The binder covered a surface made of one helix, a loop and several neighboring strands on the target, a GntR-type helix-turn-helix regulatory protein from Eubacteriales. The sequence used may be just one domain of it. Nothing was measured in a lab: every structure and every outcome here was computed.

Target sequence: MQSGEVHLAKYMNIAADIADRIVRGEYQEGQKIFGRSTLAGKYNVSPETIRRALILLQEAGIVQVTPGVGVAVKSLDAAQKYLEDFGQRRVLQGLHEQLYDLVKKRDQLNEEISKLIEELMEHTLQVESRFNKIEEWKVLPESPLVGKYLSQLELCDQSRVLTIQRKDVGEIVNPTSKNVIEGGDIITIFGTLSASCKKGLVRV

Starting binder, 77 residues: MDDFKFHISLNGYEFLKYIRRDKNAKEGKEILKELKKSTDASEIIRLLNELRRLFRGNPKAQRFVKFFFFIFFIYAR

Predicted starting complex, target first:
Amino acid sequence: MQSGEVHLAKYMNIAADIADRIVRGEYQEGQKIFGRSTLAGKYNVSPETIRRALILLQEAGIVQVTPGVGVAVKSLDAAQKYLEDFGQRRVLQGLHEQLYDLVKKRDQLNEEISKLIEELMEHTLQVESRFNKIEEWKVLPESPLVGKYLSQLELCDQSRVLTIQRKDVGEIVNPTSKNVIEGGDIITIFGTLSASCKKGLVRV
Amino acid sequence: MDDFKFHISLNGYEFLKYIRRDKNAKEGKEILKELKKSTDASEIIRLLNELRRLFRGNPKAQRFVKFFFFIFFIYAR
């Protein structure tokens, strides 16, 4: 299927080729054509494959197969209609096969993307161990941090204050270095605090 | 910001798969939709913190939230 070729059973393709030769005038109505053994040699297939192809052509009214006598052309109009139907079936088969292949490729790509995302997240969080915590801390009134600006807070390298929850004010999101810490605040920190900063803080 | 949005879309898809059966999956999906639209740093931090709180009992979801914060600070700040 990767070559873009329509994959049909060999006997169907042989039946279509014989019908095509009839339509192109290689044989006329009533004319005898090849016997089974001759056709098997011509198409380089087993006699059984030819038998199945001839059954299709006979069922479609294109040829008459008479045991011991041979195969005769019965109707050119039937051969023409058979080829039109075969062409339509071939197009539909090809589209279904293309769709199936694309869905398989999509599923394979999705699996690869999922694996890479997991590896990226795993390695990122391991390498950046300082960012493996998001914790909420309550500032006690006795904390040495009370009354200080966020710029004066000693956080571990690359740690961030995400929010300050203050009673009666609500949540201060993405606070600036100019924000002042008050007793009773609940601060959310991405990363770790230094030991000196933890004095007067209680983990929530 | 374009790199942050790309990573949120891609990793958000995986996040939704992990929380599919969580009781808060619907709310989490809505927060992620708002996160994809946001261009304001404070709004992004608020939304990510909402995800963190919403999924506090879900360790796999917490790993995604931490990762989302990390990529925000790398690509959007």

At the start, the binder's first helix lay near Ser114 and Ile117 on the target helix. Its third helix faced the strands around Glu136 and Leu162, and its fourth reached from Met121 across the loop to Phe190. Throughout, residues numbered above 100 belong to the target and the rest to the binder.

## Design 1: positions 14 and 69

Predicted affinity with Glu14 to Ala and Phe69 to Val showed no real departure from the starting design, which stayed the best design so far. Ala14 lost the hydrogen bond to target Ser114 but still touched Ile117. Val69 kept Ile134 and Phe190 while losing Leu162. Binder Phe70 picked up a contact with Phe190, which may have compensated for the smaller side chain next door.

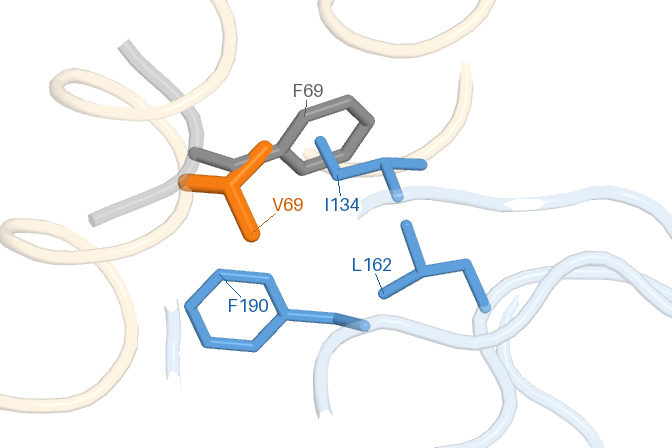
Phe69 to Val beside target Ile134, Leu162 and Phe190, with the old side chain gray, the new one orange and target residues blue. The close-ups each come from a single predicted structure, whose polar contacts are dashed; the text goes by what most predictions agree on, which may be fewer bonds.

## Design 2: positions 52 and 67

The predicted effect of Arg52 to Glu and Phe67 to Lys was a large reduction in binding. The variant could not be placed reliably on the target. Arg52 had formed a salt bridge with target Glu136, and Phe67 had rested on Leu120, Met121 and Thr124. Putting an acid beside an acid, or a charge on a largely nonpolar patch, could each have been costly.

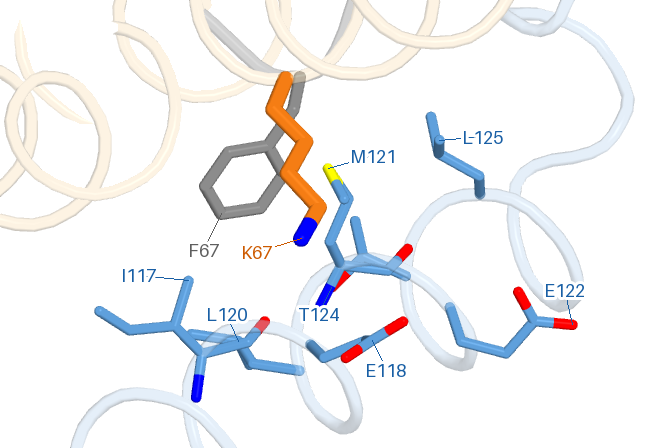
Phe67 to Lys, laid onto the earlier design's pose, near target Leu120, Met121 and Thr124.

## Design 3: positions 18 and 63

With Tyr18 to Asp and Arg63 to Leu in place, the binder was expected to bind about as well as the best design so far, which was retained. Tyr18 had only grazed target Glu118, so Asp18 had little to lose. Leu63 gave up the salt bridge to Glu122 but kept Met121 and added Leu125, perhaps an even trade of charge pairing for hydrophobic contact.

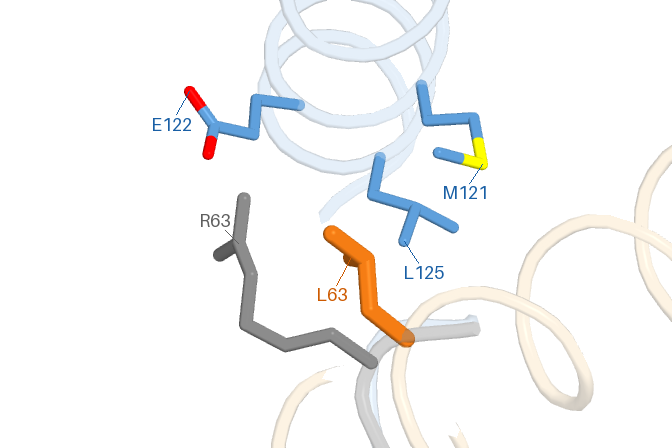
Arg63 to Leu beside target Met121, Glu122 and Leu125.

## Design 4: positions 64 and 70

Phe64 to Trp and Phe70 to Tyr strengthened predicted binding, and this became the best design so far. Phe64 had touched target Met121, whereas the larger indole also reached Ile117. Tyr70 kept the same partners, Thr124, Glu128 and Phe131, and its hydroxyl may have suited that partly polar spot. Wider coverage of the target helix is a plausible explanation, though neither replacement was tested alone.

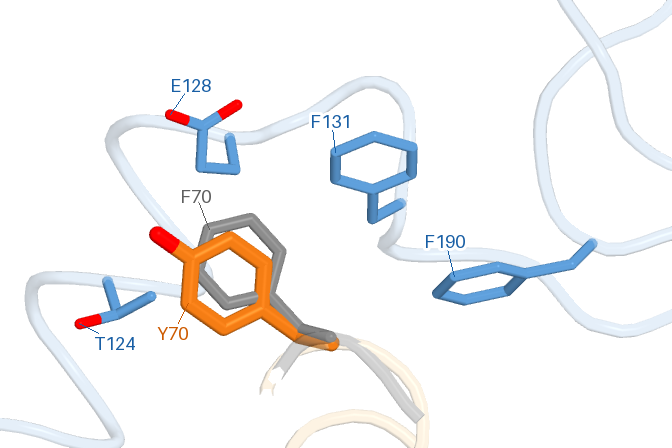
Phe70 to Tyr among target Thr124, Glu128, Phe131 and Phe190.

## Design 5: positions 45 and 64

The sequence containing Ile45 to Arg and Trp64 to Leu was predicted to bind far more loosely than the best design so far. No dependable binding arrangement emerged. Ile45 had nestled against target Leu162, Val173 and Asn174, where a long, charged side chain probably fitted poorly. Leu64 also offered much less surface than Trp to Ile117 and Met121, so two hydrophobic contact sites may have suffered at once.

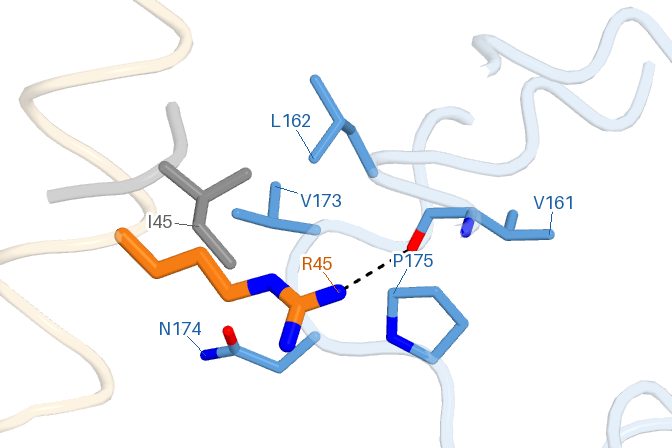
Ile45 to Arg near target Leu162, Val173 and Asn174.

## Design 6: positions 14 and 67

Predicted affinity with Glu14 to His and Phe67 to Leu declined from the best design so far. His14 preserved the hydrogen bond to target Ser114 and added contact with Ile113, although binder Lys17 lost its own bond to Ser114. Leu67 held Met121 but no longer reached Thr124. That suggested a flat ring covered this stretch of helix better, though His14 could have contributed to the decline.

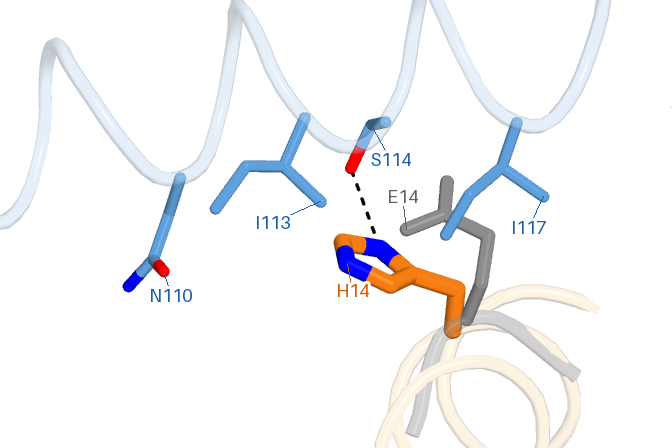
Glu14 to His beside target Ile113, Ser114 and Ile117.

## Design 7: positions 52 and 53

The computed effect of Arg52 to Thr and Arg53 to Tyr, judged against the best design so far, was a steep drop in binding. The binder's position became uncertain. These arginines on the third helix had paired with target Glu136 and Glu171, respectively. Removing both left neither charge pair possible, which may have deprived the helix of its hold on this acidic patch.

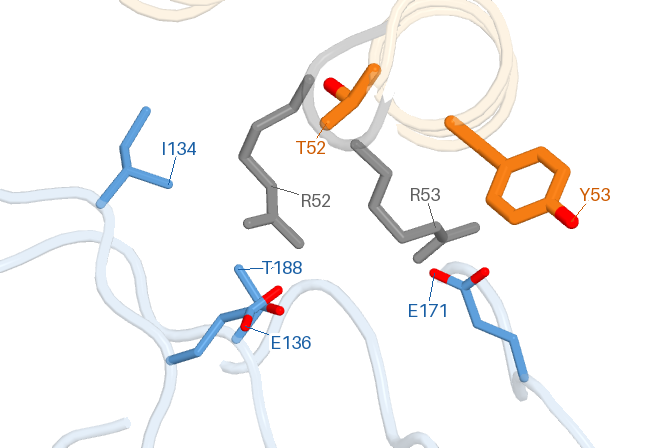
Arg52 to Thr and Arg53 to Tyr near target Ile134, Glu136 and Glu171.

## Design 8: positions 14 and 53

With Glu14 to Lys and Arg53 to Ala, the modelled binder bound less well than the best design so far. Lys14 gained a salt bridge to target Glu118 but left Ile117, while Ala53 exchanged the Glu171 bridge for contact with Val173. The whole binder shifted, moving its Ile45 off Leu162 and Val173 and onto Arg160 and Phe190. The new charge pair apparently did not make up for the disturbance.

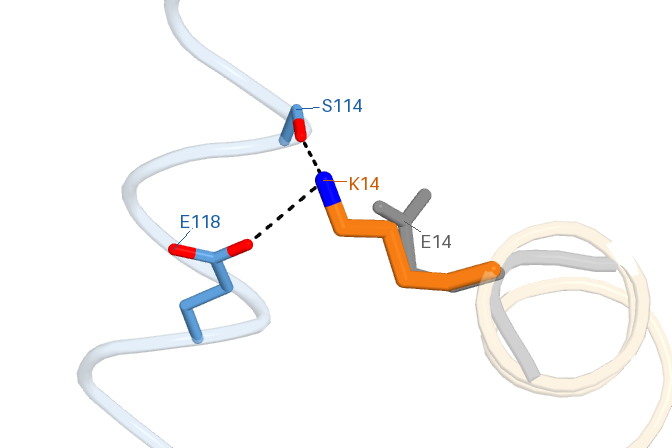
Glu14 to Lys near target Ser114 and Glu118, with the old binder laid onto the new pose.

## Design 9: positions 69 and 73

Phe69 to Ala and Phe73 to Trp weakened predicted binding relative to the best design so far. Both phenylalanines had touched target Leu162 and Phe190. Ala69 reached only Ile134, and Trp73 kept Arg160 and Phe190, so neither covered Leu162. Binder Lys66 also lost its hold on Asn132 and Ile134. Extra bulk at one position seemingly could not fill the gap left at the other.

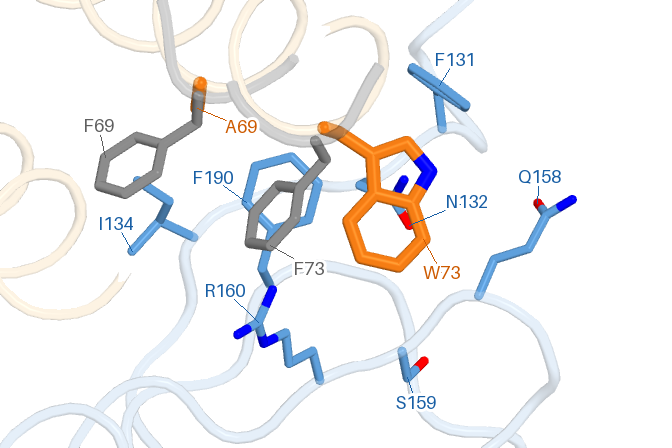
Phe69 to Ala and Phe73 to Trp near target Ile134, Arg160 and Phe190.

## Design 10: positions 66 and 67

The sequence containing Lys66 to Arg and Phe67 to Tyr was predicted to bind more tightly, and it took over as the best design so far. Arg66 kept the hydrogen bond to the backbone of target Asn132 and the contact with Ile134, and added Lys133. Tyr67 retained Met121 and Thr124 and extended to Leu125. Both preserved the old chemistry while reaching a little further, so either may have helped.

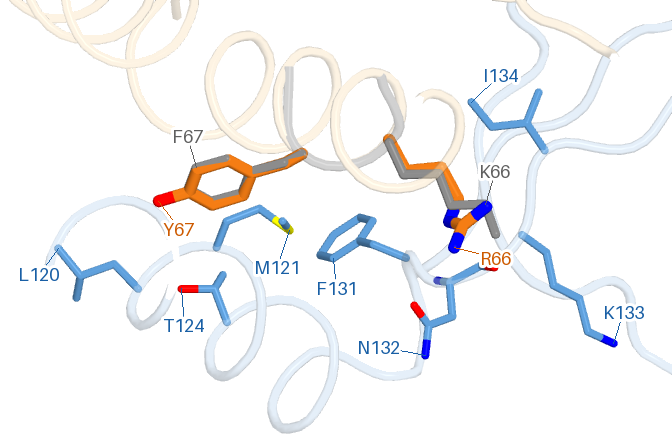
Lys66 to Arg and Phe67 to Tyr near target Met121, Thr124, Asn132, Lys133 and Ile134.

## Design 11: positions 64, 66 and 77

Predicted affinity with Trp64 to Phe, Arg66 to Glu and Arg77 to Asn fell far below the best design so far. Phe64 kept target Met121 but lost Ile117 and Glu118. Glu66, whose carboxylate cannot donate a hydrogen bond, lost the link to the Asn132 backbone and only skimmed the target. Asn77 swapped a like-charge encounter with Arg160 for a hydrogen bond, but any benefit was apparently outweighed.

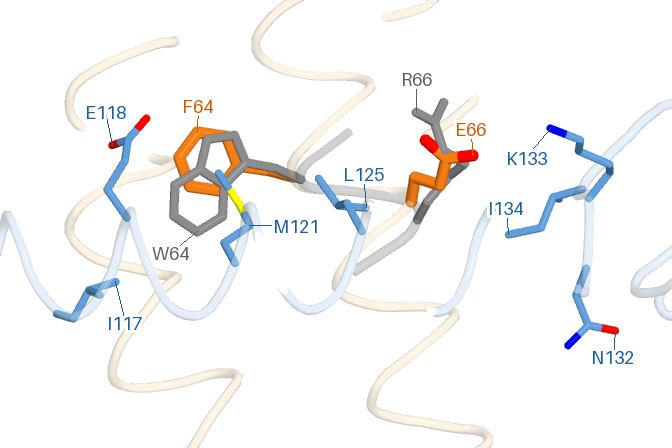
Trp64 to Phe and Arg66 to Glu near target Ile117, Met121, Asn132 and Ile134.

## Design 12: positions 52 and 66

The predicted effect of Arg52 to Met and Arg66 to Gln was weaker binding than in the best design so far. Met52 still lay against target Ile134 but could not pair with Glu136, which binder Arg53 took up instead. Gln66 kept the Asn132 backbone bond while moving from Lys133 and Ile134 to Leu125 and Phe131. Neutral side chains thus seemed to do only part of the arginines' work.

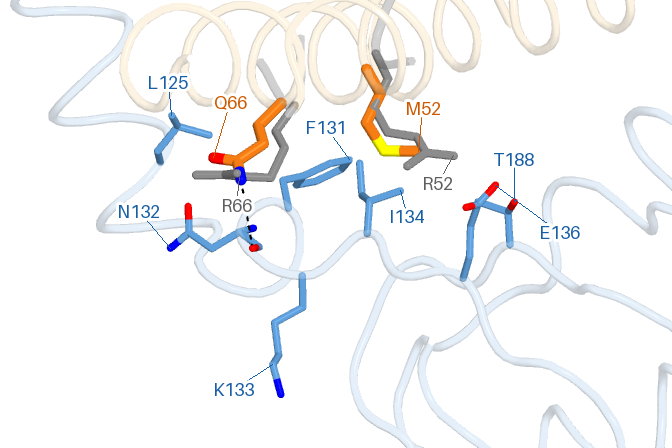
Arg52 to Met and Arg66 to Gln near target Phe131, Asn132, Ile134 and Glu136.

## Design 13: positions 63, 64 and 69

With Arg63 to Leu, Trp64 to Phe and Phe69 to Leu, the binder was expected to bind worse than the best design so far. Leu63 lost the salt bridge to target Glu122, and Phe64 again kept only Met121. Leu69 retained Ile134, Leu162 and Phe190. Since Leu63 had been tolerated in design 3, losing the tryptophan was a reasonable suspect, though not an isolated cause.

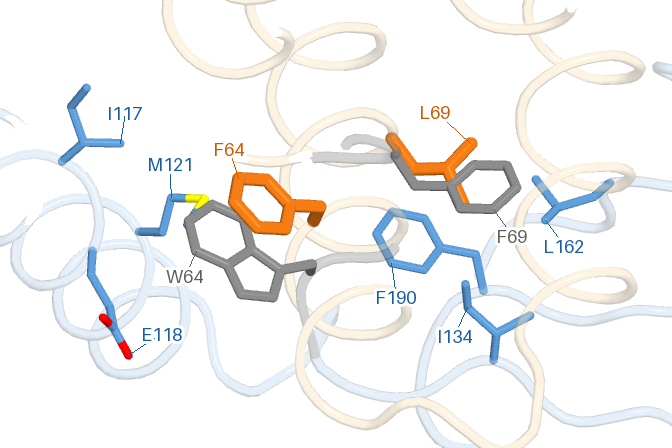
Trp64 to Phe and Phe69 to Leu near target Ile117, Met121, Ile134, Leu162 and Phe190.

## Design 14: positions 28, 49 and 72

Gly28 to Ala, Asn49 to Leu and Phe72 to Leu strengthened predicted binding, and all were carried into the new best design so far. Positions 28 and 72 made no lasting target contact before or after, and Leu49 only brushed Leu162, Thr163 and Thr188. Elsewhere, binder Arg52 gained a hydrogen bond to the Ile134 backbone and Arg63 settled against Glu122. The replacements' own contacts did not explain the gain. Alanine favors helices more than glycine does, so an indirect effect was possible.

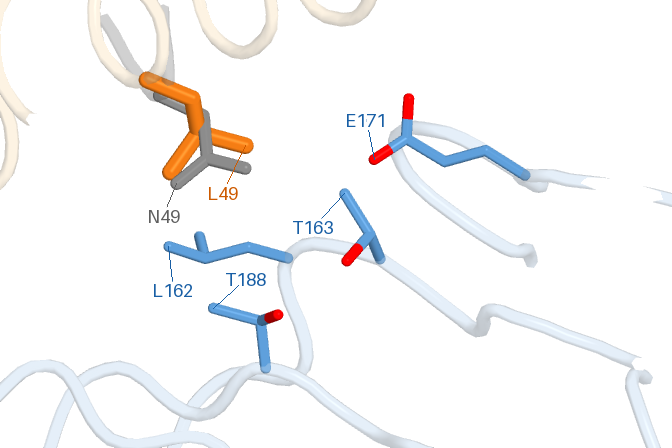
Asn49 to Leu near target Leu162, Thr163, Glu171 and Thr188.

## Design 15: positions 52, 60 and 70

The sequence containing Arg52 to Glu, Lys60 to Ile and Tyr70 to His was modelled as binding more loosely than the best design so far. Glu52 lost both the target Glu136 salt bridge and the Ile134 backbone bond, and Ile60 lost the bridge to Glu118. His70 kept the tyrosine's partners and added Phe190 and a bond to the Phe131 backbone. The lost charge pairs therefore looked the likelier cause.

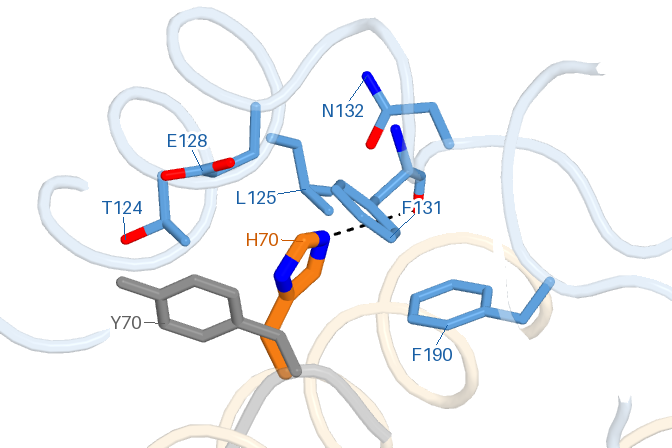
Tyr70 to His among target Thr124, Glu128, Phe131 and Phe190.

## Design 16: positions 11 and 17

Predicted affinity with Asn11 to Val and Lys17 to Tyr declined from the best design so far. Position 11 only grazed target Ile117 in either form, but Tyr17 lost the lysine's hydrogen bond to Ser114 and found no stable partner. Binder Lys60 and Arg63 also lost contacts along the target helix, hinting that changes in the first helix could unsettle the fourth.

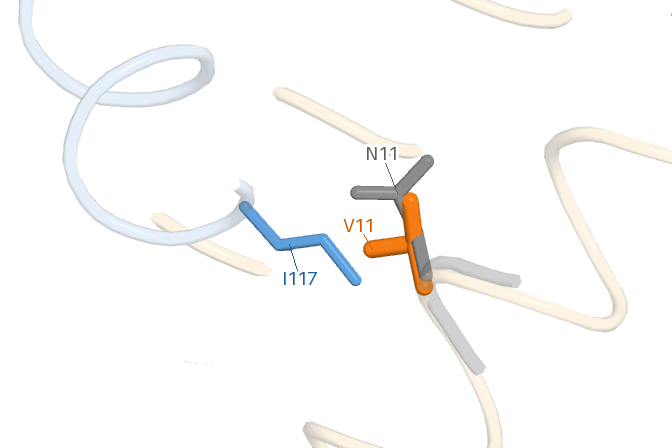
Asn11 to Val beside target Ile117.

## Design 17: positions 14 and 52

The computed effect of Glu14 to Pro and Arg52 to Val was a reduction in binding against the best design so far. Pro14 still touched target Ser114 and Ile117, but both it and binder Lys17 lacked the hydrogen bond to Ser114. Proline may also have strained the helix. Val52 hardly reached Ile134 and offered nothing to Glu136. Since Ala14 had been tolerated, losing Arg52 was plausibly a substantial part of the cost.

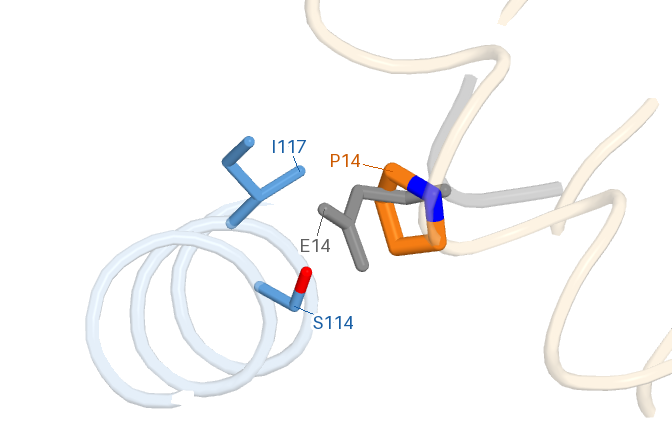
Glu14 to Pro beside target Ser114 and Ile117.

## Design 18: positions 60 and 63

With Lys60 to Arg and Arg63 to Met, the binder was expected to bind much like the best design so far, which was kept. Met63 gave up the salt bridge to target Glu122 and lay on Met121 and Leu125. Arg60 kept the Glu118 bridge and reached Glu122 too, so the charge pairing appeared simply to pass between binder positions.

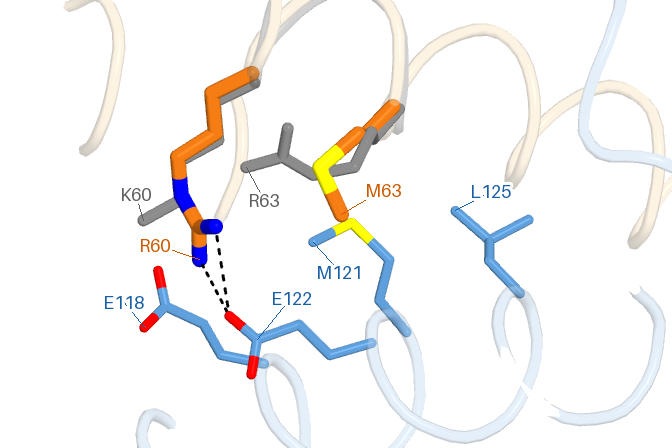
Lys60 to Arg and Arg63 to Met beside target Glu118, Met121, Glu122 and Leu125.

## The overall best and what the predictions favored

Design 14 was the overall best, with a confidently modelled interface and far better predicted binding than the start. It carried Gly28 to Ala, Asn49 to Leu, Phe64 to Trp, Lys66 to Arg, Phe67 to Tyr, Phe70 to Tyr and Phe72 to Leu.

Final binder: MDDFKFHISLNGYEFLKYIRRDKNAKEAKEILKELKKSTDASEIIRLLLELRRLFRGNPKAQRWVRYFFYILFIYAR

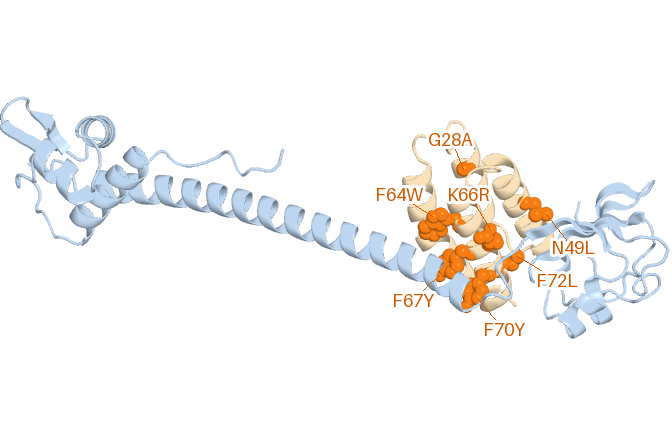
The final complex, with the target pale blue, the binder pale orange and side chains that differ from the start as orange spheres.

Replacements always came in groups, so single-position preferences remain inferences. The predictions favored an aromatic face on the binder's fourth helix: Trp64 over target Ile117 and Met121, Tyr67 over Met121 and Thr124, and Tyr70 by Glu128 and Phe131. On the strands, they favored hydrophobic cover of Leu162 and Phe190 by Phe69 and Phe73, with Ile45 against Leu162 and Val173.

Around that face, they favored long, positive side chains: Arg52 for target Glu136 and the Ile134 backbone, and Arg66 for the Asn132 backbone. Every design lacking Arg52 fared worse. Lys17 supplied a hydrogen bond to Ser114, and Lys or Arg at 60 paired with Glu118. Position 63 tolerated Leu or Met, and Ala14 with Val69 was also accepted.

The changes to avoid, going by these predictions, were acids at 52 or 66, charges at 45 or 67, a smaller side chain at 64, Ala69 combined with Trp73, and removal of both arginines facing the target's acidic strand patch.